Mutations in a minibinder against an HPr domain-containing protein

The target was an HPr domain-containing protein from Alphaproteobacteria.

Target sequence: MSDTQPTGSPNAQGADGPLTRELQIVNKKGLHARASAKFVQCVERFQSQVTVTRANETVGGTSIMGLMMLAAAPGTTITVVAKGKDAAQAMDAIAALVSGRFGEEE

Starting minibinder sequence: SRKEEKEEELEKLLDAMEDFVRFIRDEFAANKDGDEISPSTLKLIREFQKEFNKNVKKIIKLEKEIEEEEED

The two are predicted to dock like this:
């Protein structure tokens, strides 16, 4: 038997979701217009439905206006839910985008 | 240059989106004590939302064009 499998291997069985993660906003301007546009562009690359929640307000992950209305400032936490056939890939990309300050220098 | 002109247009669109969101938030704050938003204000919001959506499409196009010029 040469097909050894690592224990606890992540696979696509949970990829349909819903997957939930809490991500901290770390860029200085928060979810302003450019960050929100980049968030939507990221989400639109995938075939999963994404929602974002802050302070009991939930918006669609493809709505730039909705994301801006959350007013997520630096240091606050947003809750992202992804559901769909590539939800794990979508969530990983979203987490990297947020932790990378949406590509902003600060 | 063409790249600088596209970046300037992009900044104008982003600024317009920030102004729109600020306007909406101010309208809701002024009405938070149970007041309803007037029908005329709702009509204005819907018209601004149409412009907002057009600006989103322009932003996506401009960002792609700026990236393509940088990759040369």
């Amino acid at each position: 038997m040469s097909d050894t499998q690592p224990t606890g291997s992540p696979n696509a069985q949970g990829a349909d979701g819903p997957l939930t993660r809490e991500l901290q906003i770390v860029n200085k301007k928060g979810l302003h217009a450019r960050a929100s546009a980049k968030f939507v562009q990221c989400v639109e690359r995938f075939q999963s439905q994404v929602t974002v929640t802050r302070a009991n307000e939930t918006v669609g992950g493809t709505s730039i206006m909705g994301l801006m209305m959350l007013a997520a400032a630096p240091g606050t936490t947003i809750t992202v839910v992804a559901k769909g056939k590539d939800a794990a890939q979508a969530m990983d990309a979203i987490a990297a985008l947020v932790s990378g300050r949406f590509g902003e220098e600060e | 240059s063409r790249k600088e002109e596209k970046e300037e247009e992009l900044e104008k669109l982003l600024d317009a989106m920030e102004d729109f969101v600020r306007f909406i938030r101010d309208e809701f704050a002024a009405n938070k004590d149970g007041d309803e938003i007037s029908p005329s204000t709702l009509k204005l919001i819907r018209e601004f939302q149409k412009e907002f959506n057009k600006n989103v499409k322009k932003i996506i196009k401009l960002e792609k064009e700026i990236e393509e010029e940088e990759e040369d």

All structures and outcomes described here were computed, and none has been tested experimentally.

In trial 1, the binder was changed by Q49K, with no net effect on predicted binding. Q49, in the binder's second helix, lay against target M65, and lysine did the same. Both side chains have methylene groups that can rest on a methionine, so the added charge may have mattered little. The starting design remained the parent sequence.

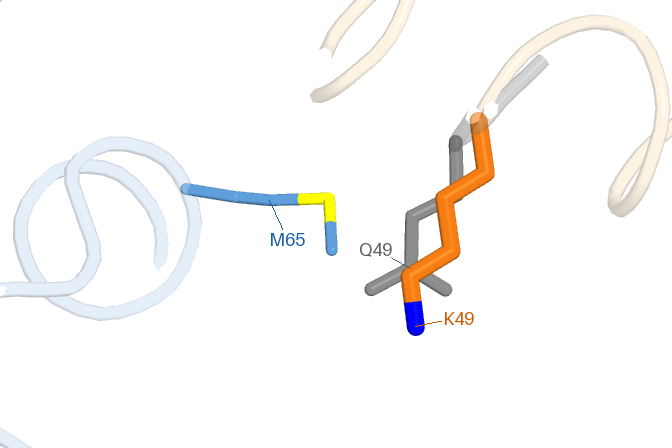
Binder mutation Q49K beside target M65, with the old side chain in gray, the new one in orange and target residues in blue. In every panel, a dashed line is a polar contact in that particular model; the text follows the consensus of the predictions, so the two can differ.

In trial 2, the sequence containing E63M was predicted to bind the target far more tightly. E63, in the second helix, had formed a salt bridge with target R34. Methionine gave this up and settled against target A37, K38 and Q41, while binder E67 gained a hydrogen bond to Q41. A flexible nonpolar chain covering alanine and the stems of its polar neighbors was probably worth more than the ion pair. This became the parent sequence.

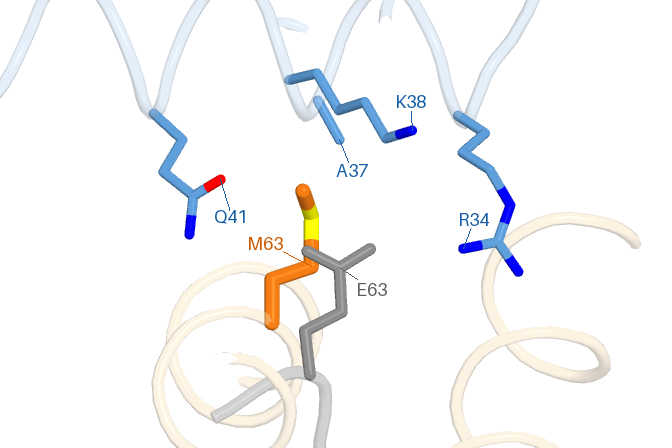
Binder mutation E63M with target R34, A37, K38 and Q41.

In trial 3, the V56S form of the binder was predicted to grip the target more tightly. V56, in the second helix, had rested on target I64, which serine only grazed. Elsewhere, binder V21 gained contact with target M69, and binder I60 with target V40. The smaller residue may have let the surrounding nonpolar groups seat better. V56S was carried forward.

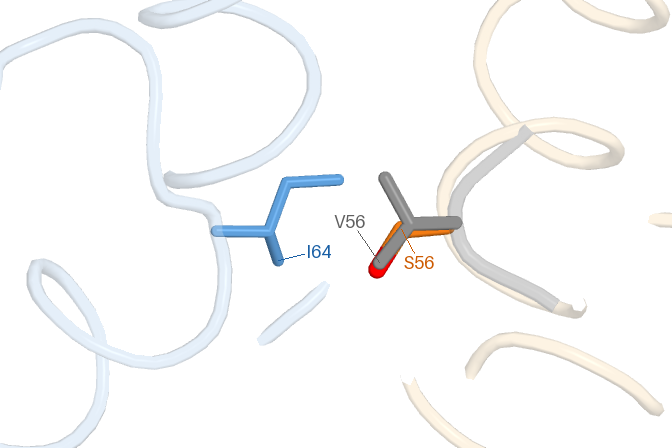
Binder mutation V56S next to target I64.

Trial 4 introduced I59N, and a large impairment of predicted binding followed. I59, in the second helix, had only brushed target A37. Asparagine made no lasting contact with the target, and binder V21 lost its contact with target M69. So marginal a residue probably mattered indirectly, perhaps by supporting the packing of the binder's helices, a role poorly suited to a polar amide. The parent sequence was retained.

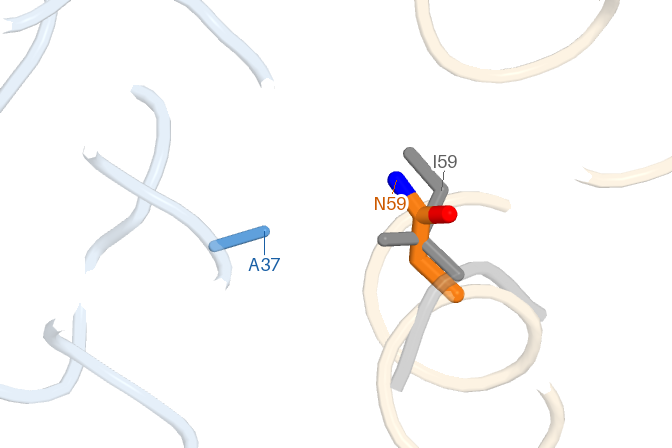
Binder mutation I59N near target A37.

In trial 5, the sequence containing E18D, F20I and D33G bound more tightly in the prediction. In the first helix, D18 kept the glutamate's packing on target A33 and its hydrogen bond to the A33 backbone, but no longer reached target M68. I20 had little of the phenylalanine's contact with target M65, and binder loop position 33 stayed off the target. Binder V21 lost contact with target M69, binder I60 with target V40, and binder R25 lost a hydrogen bond to the target M68 backbone. These losses did not explain the improvement, and no single mutation could be credited. All three entered the parent sequence.

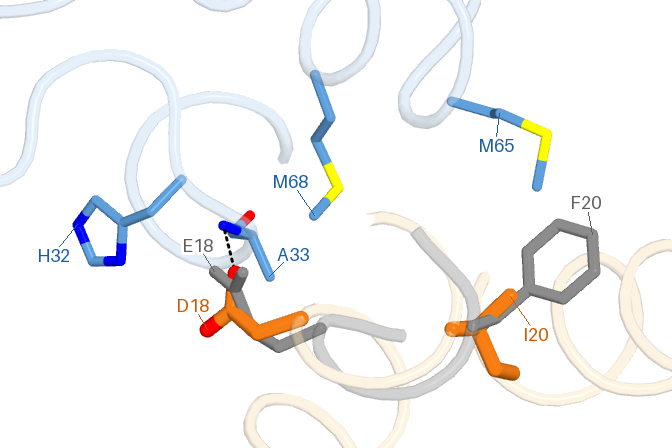
Binder mutations E18D and F20I with target H32, A33, M65 and M68.

In trial 6, the form carrying D18W, I24Y and F52Y was predicted to grip the target far less tightly. W18 lay on target M68 but gave up the packing and backbone hydrogen bond at target A33. Y24, in the first helix, added target M65 to the isoleucine's contact with M69. In the second helix, Y52 kept target I64 and M65, lost M68, and hydrogen-bonded to target S63 and the I64 backbone. Binder I60 gained target V40 and Q41, while binder R25 lost M69. Losing the backbone anchor at A33 or crowding the methionines could each have contributed. None of the mutations was kept.

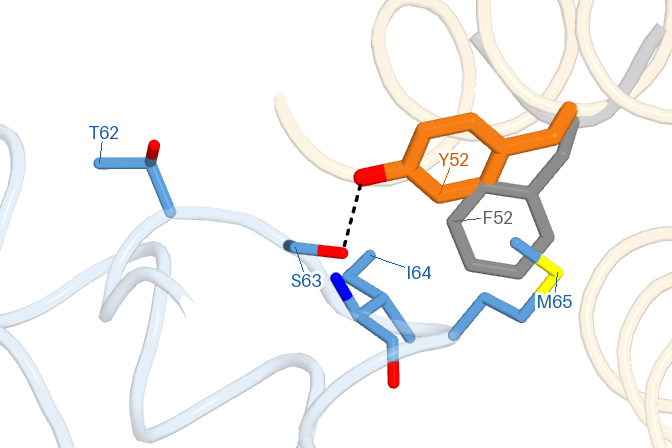
Binder mutation F52Y with target T62, S63, I64 and M65, the old binder superimposed on the new pose.

In trial 7, the binder was changed by R25F and M63H, which greatly impaired predicted binding. F25, in the first helix, lay against target M69 as arginine had. H63 touched and hydrogen-bonded to target Q41, but lacked the methionine's contacts with A37 and K38. A rigid polar ring may have covered this surface poorly, although a cost from R25F could not be excluded. The parent sequence was unchanged.

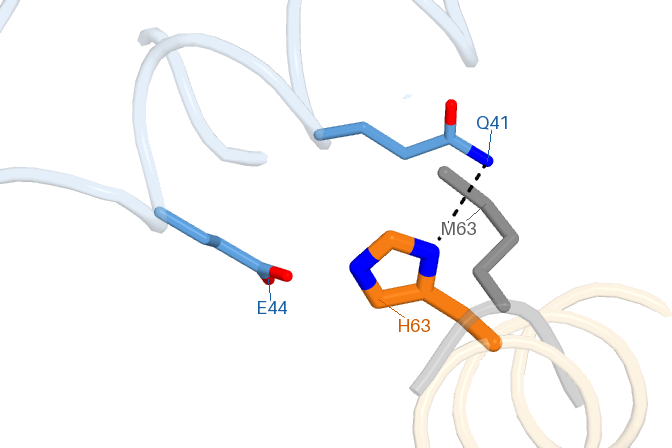
Binder mutation M63H with target Q41 and E44, shown with the old binder overlaid on the new pose.

In trial 8, the sequence containing I24Y and F28L was expected to bind more loosely. Y24 again spanned target M65 and M69, whereas L28, further along the first helix, kept only a trace of the phenylalanine's contact with M69. The tyrosine may have been too bulky or the leucine too short, and the trial did not separate these possibilities. Both mutations were discarded.

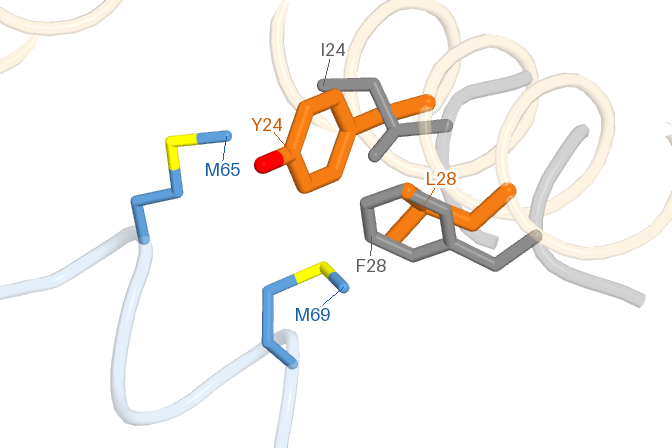
Binder mutations I24Y and F28L beside target M65 and M69.

In trial 9, the L10W form had a much weaker predicted grip on the target. L10, early in the first helix, had scarcely reached target R34, while tryptophan lay against it. Aromatic rings often pair well with arginine, so the new contact did not itself explain the result. The large indole may have disturbed nearby packing or the salt bridge between binder E11 and R34. Leucine was retained.

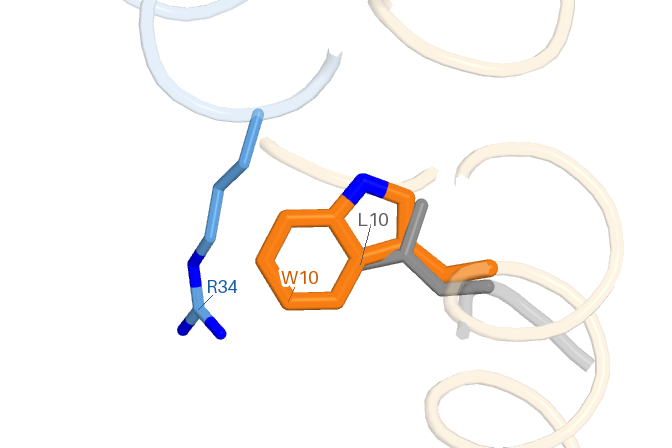
Binder mutation L10W next to target R34.

Trial 10 changed the binder by Q49V and produced no net effect on computed binding. Valine maintained the contact with target M65. As with lysine, the position appeared to need only some aliphatic surface, and a fully nonpolar side chain offered no clear advantage. The parent sequence kept Q49.

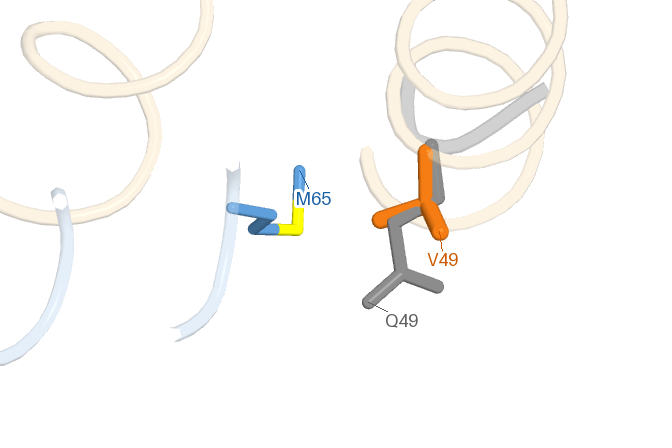
Binder mutation Q49V beside target M65.

In trial 11, the sequence containing R25Y and M63H was predicted to bind far more loosely. Y25 kept the contact with target M69 and extended to A71. H63 again engaged target Q41, with a hydrogen bond, in place of A37 and K38. The shared histidine was a plausible cause of the losses here and in trial 7, but both trials also replaced binder R25 with an aromatic residue. Neither mutation was adopted.

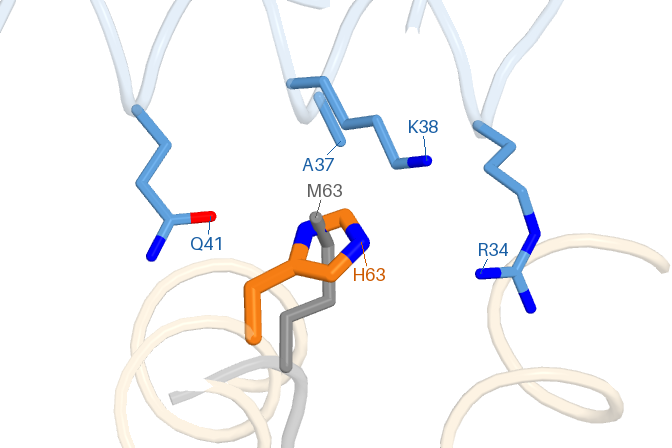
Binder mutation M63H with target R34, A37, K38 and Q41.

In trial 12, the form carrying F23Y, R25K and F48M gripped the target about as tightly as the parent sequence in the model. Binder positions 23 and 48, in the first and second helices, made no sustained target contact before or after. K25 stayed on target M69 and formed a hydrogen bond to the backbone of target M68. Lysine probably preserved the role of a long, flexible cation, at least in this combination. The mutations were not carried forward.

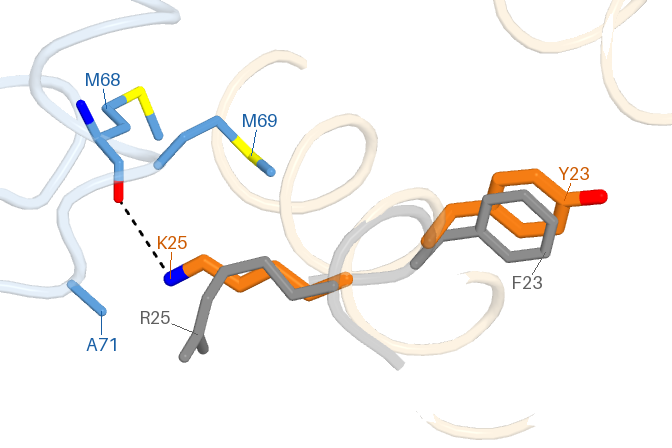
Binder mutations R25K and F23Y with target M68, M69 and A71.

In trial 13, the binder was changed by I60L and D72Q, and predicted binding was enhanced. I60, in the second helix, had lain against target I64, whereas leucine reached both I64 and V40. Its branch point, one carbon further from the backbone, may have suited the space between them. Binder position 72, at the C-terminus, stayed clear of the target. The contacts pointed to I60L, although it was not tested alone. Both mutations joined the parent sequence.

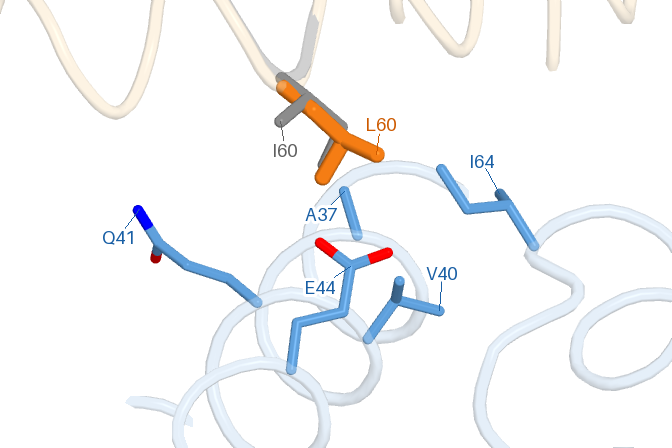
Binder mutation I60L with target A37, V40, Q41, E44 and I64.

In trial 14, the sequence containing Q49T bound with essentially unchanged predicted tightness. Threonine also rested on target M65. Glutamine, lysine, valine and threonine had thus all performed similarly, suggesting that this contact was insensitive to length and polarity over that range. Q49 remained in place.

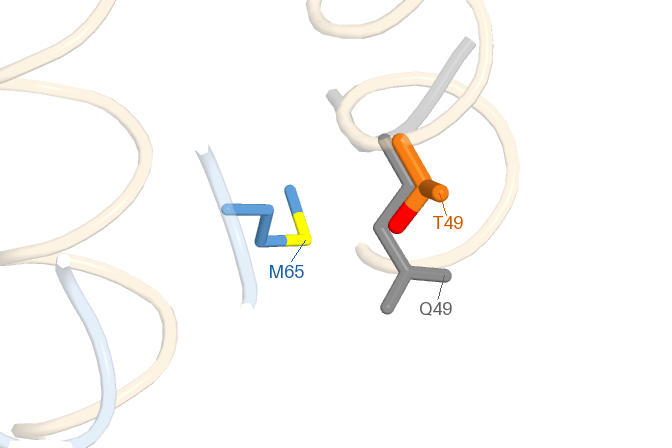
Binder mutation Q49T beside target M65.

In trial 15, the K64A form was predicted to grip the target about as tightly as before. Binder K64, in the second helix, had only skimmed target Q41, as did alanine. Binder L60 gained a contact with Q41 without evident benefit. The lysine probably contributed little at this edge of the interface, and the parent sequence was unchanged.

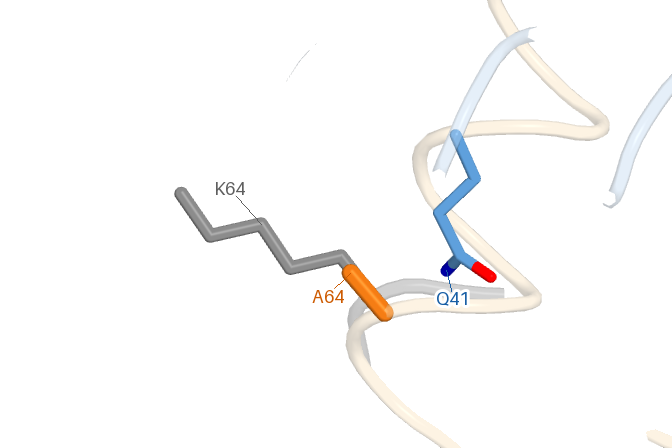
Binder mutation K64A near target Q41.

Trial 16 introduced E67Y, which impaired modelled binding. E67, late in the second helix, had hydrogen-bonded to target Q41. Tyrosine instead hydrogen-bonded to target R34 and lay against K38. These contacts apparently did not make up for the bond to Q41, or for the removal of a negative charge near two basic target residues. Glutamate was retained.

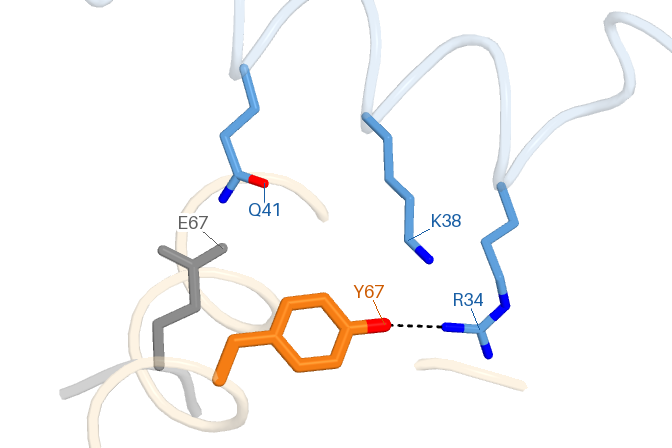
Binder mutation E67Y with target R34, K38 and Q41.

In trial 17, the sequence containing K12N was computed to bind about as tightly as the parent sequence. Neither side chain at this first-helix position made a persistent contact with the target, consistent with the lack of effect. The mutation was not kept.

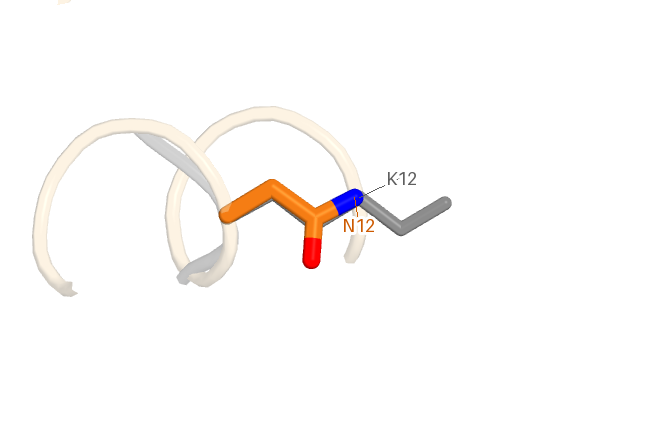
Binder mutation K12N, with no target residue close enough to be drawn.

The best design was the one from trial 13, carrying E18D, F20I, D33G, V56S, I60L, E63M and D72Q. It was predicted to bind far better than the starting design, and its interface was modelled with confidence.

Final minibinder sequence: SRKEEKEEELEKLLDAMDDIVRFIRDEFAANKGGDEISPSTLKLIREFQKEFNKNSKKILKLMKEIEEEEEQ

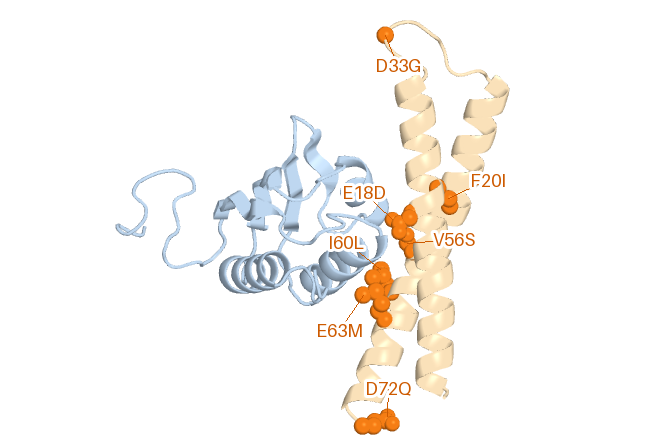
The final complex, with the target in pale blue, the binder in pale orange and side chains that differ from the start as orange spheres.

Overall, the predictions favored a binder that covered the target's nonpolar surface with well-fitted side chains. Binder V21, I24, R25 and F52 carried the contacts with target I64, M65, M68 and M69, and binder L60 bridged target V40 and I64. The clearest single gain came from methionine at binder position 63, lying across target A37, K38 and Q41. A small serine was preferred to valine at binder position 56, and isoleucine to asparagine at 59. Around this core, binder L14 lay on target A33 and R34, and acidic side chains supplied the polar anchors: binder E11 to target R34, D18 to the A33 backbone and E67 to Q41. Binder positions 12, 49 and 64 tolerated the substitutions tried.

The predictions disfavored tryptophan at binder position 10 and tyrosine at 67, despite the new contacts each made. They also disfavored the combinations containing W18, Y24, L28, Y52, or H63 with an aromatic residue at 25, although the individual costs were not resolved. On this target, the shape and placement of a side chain appeared to matter more than added bulk or an extra hydrogen bond.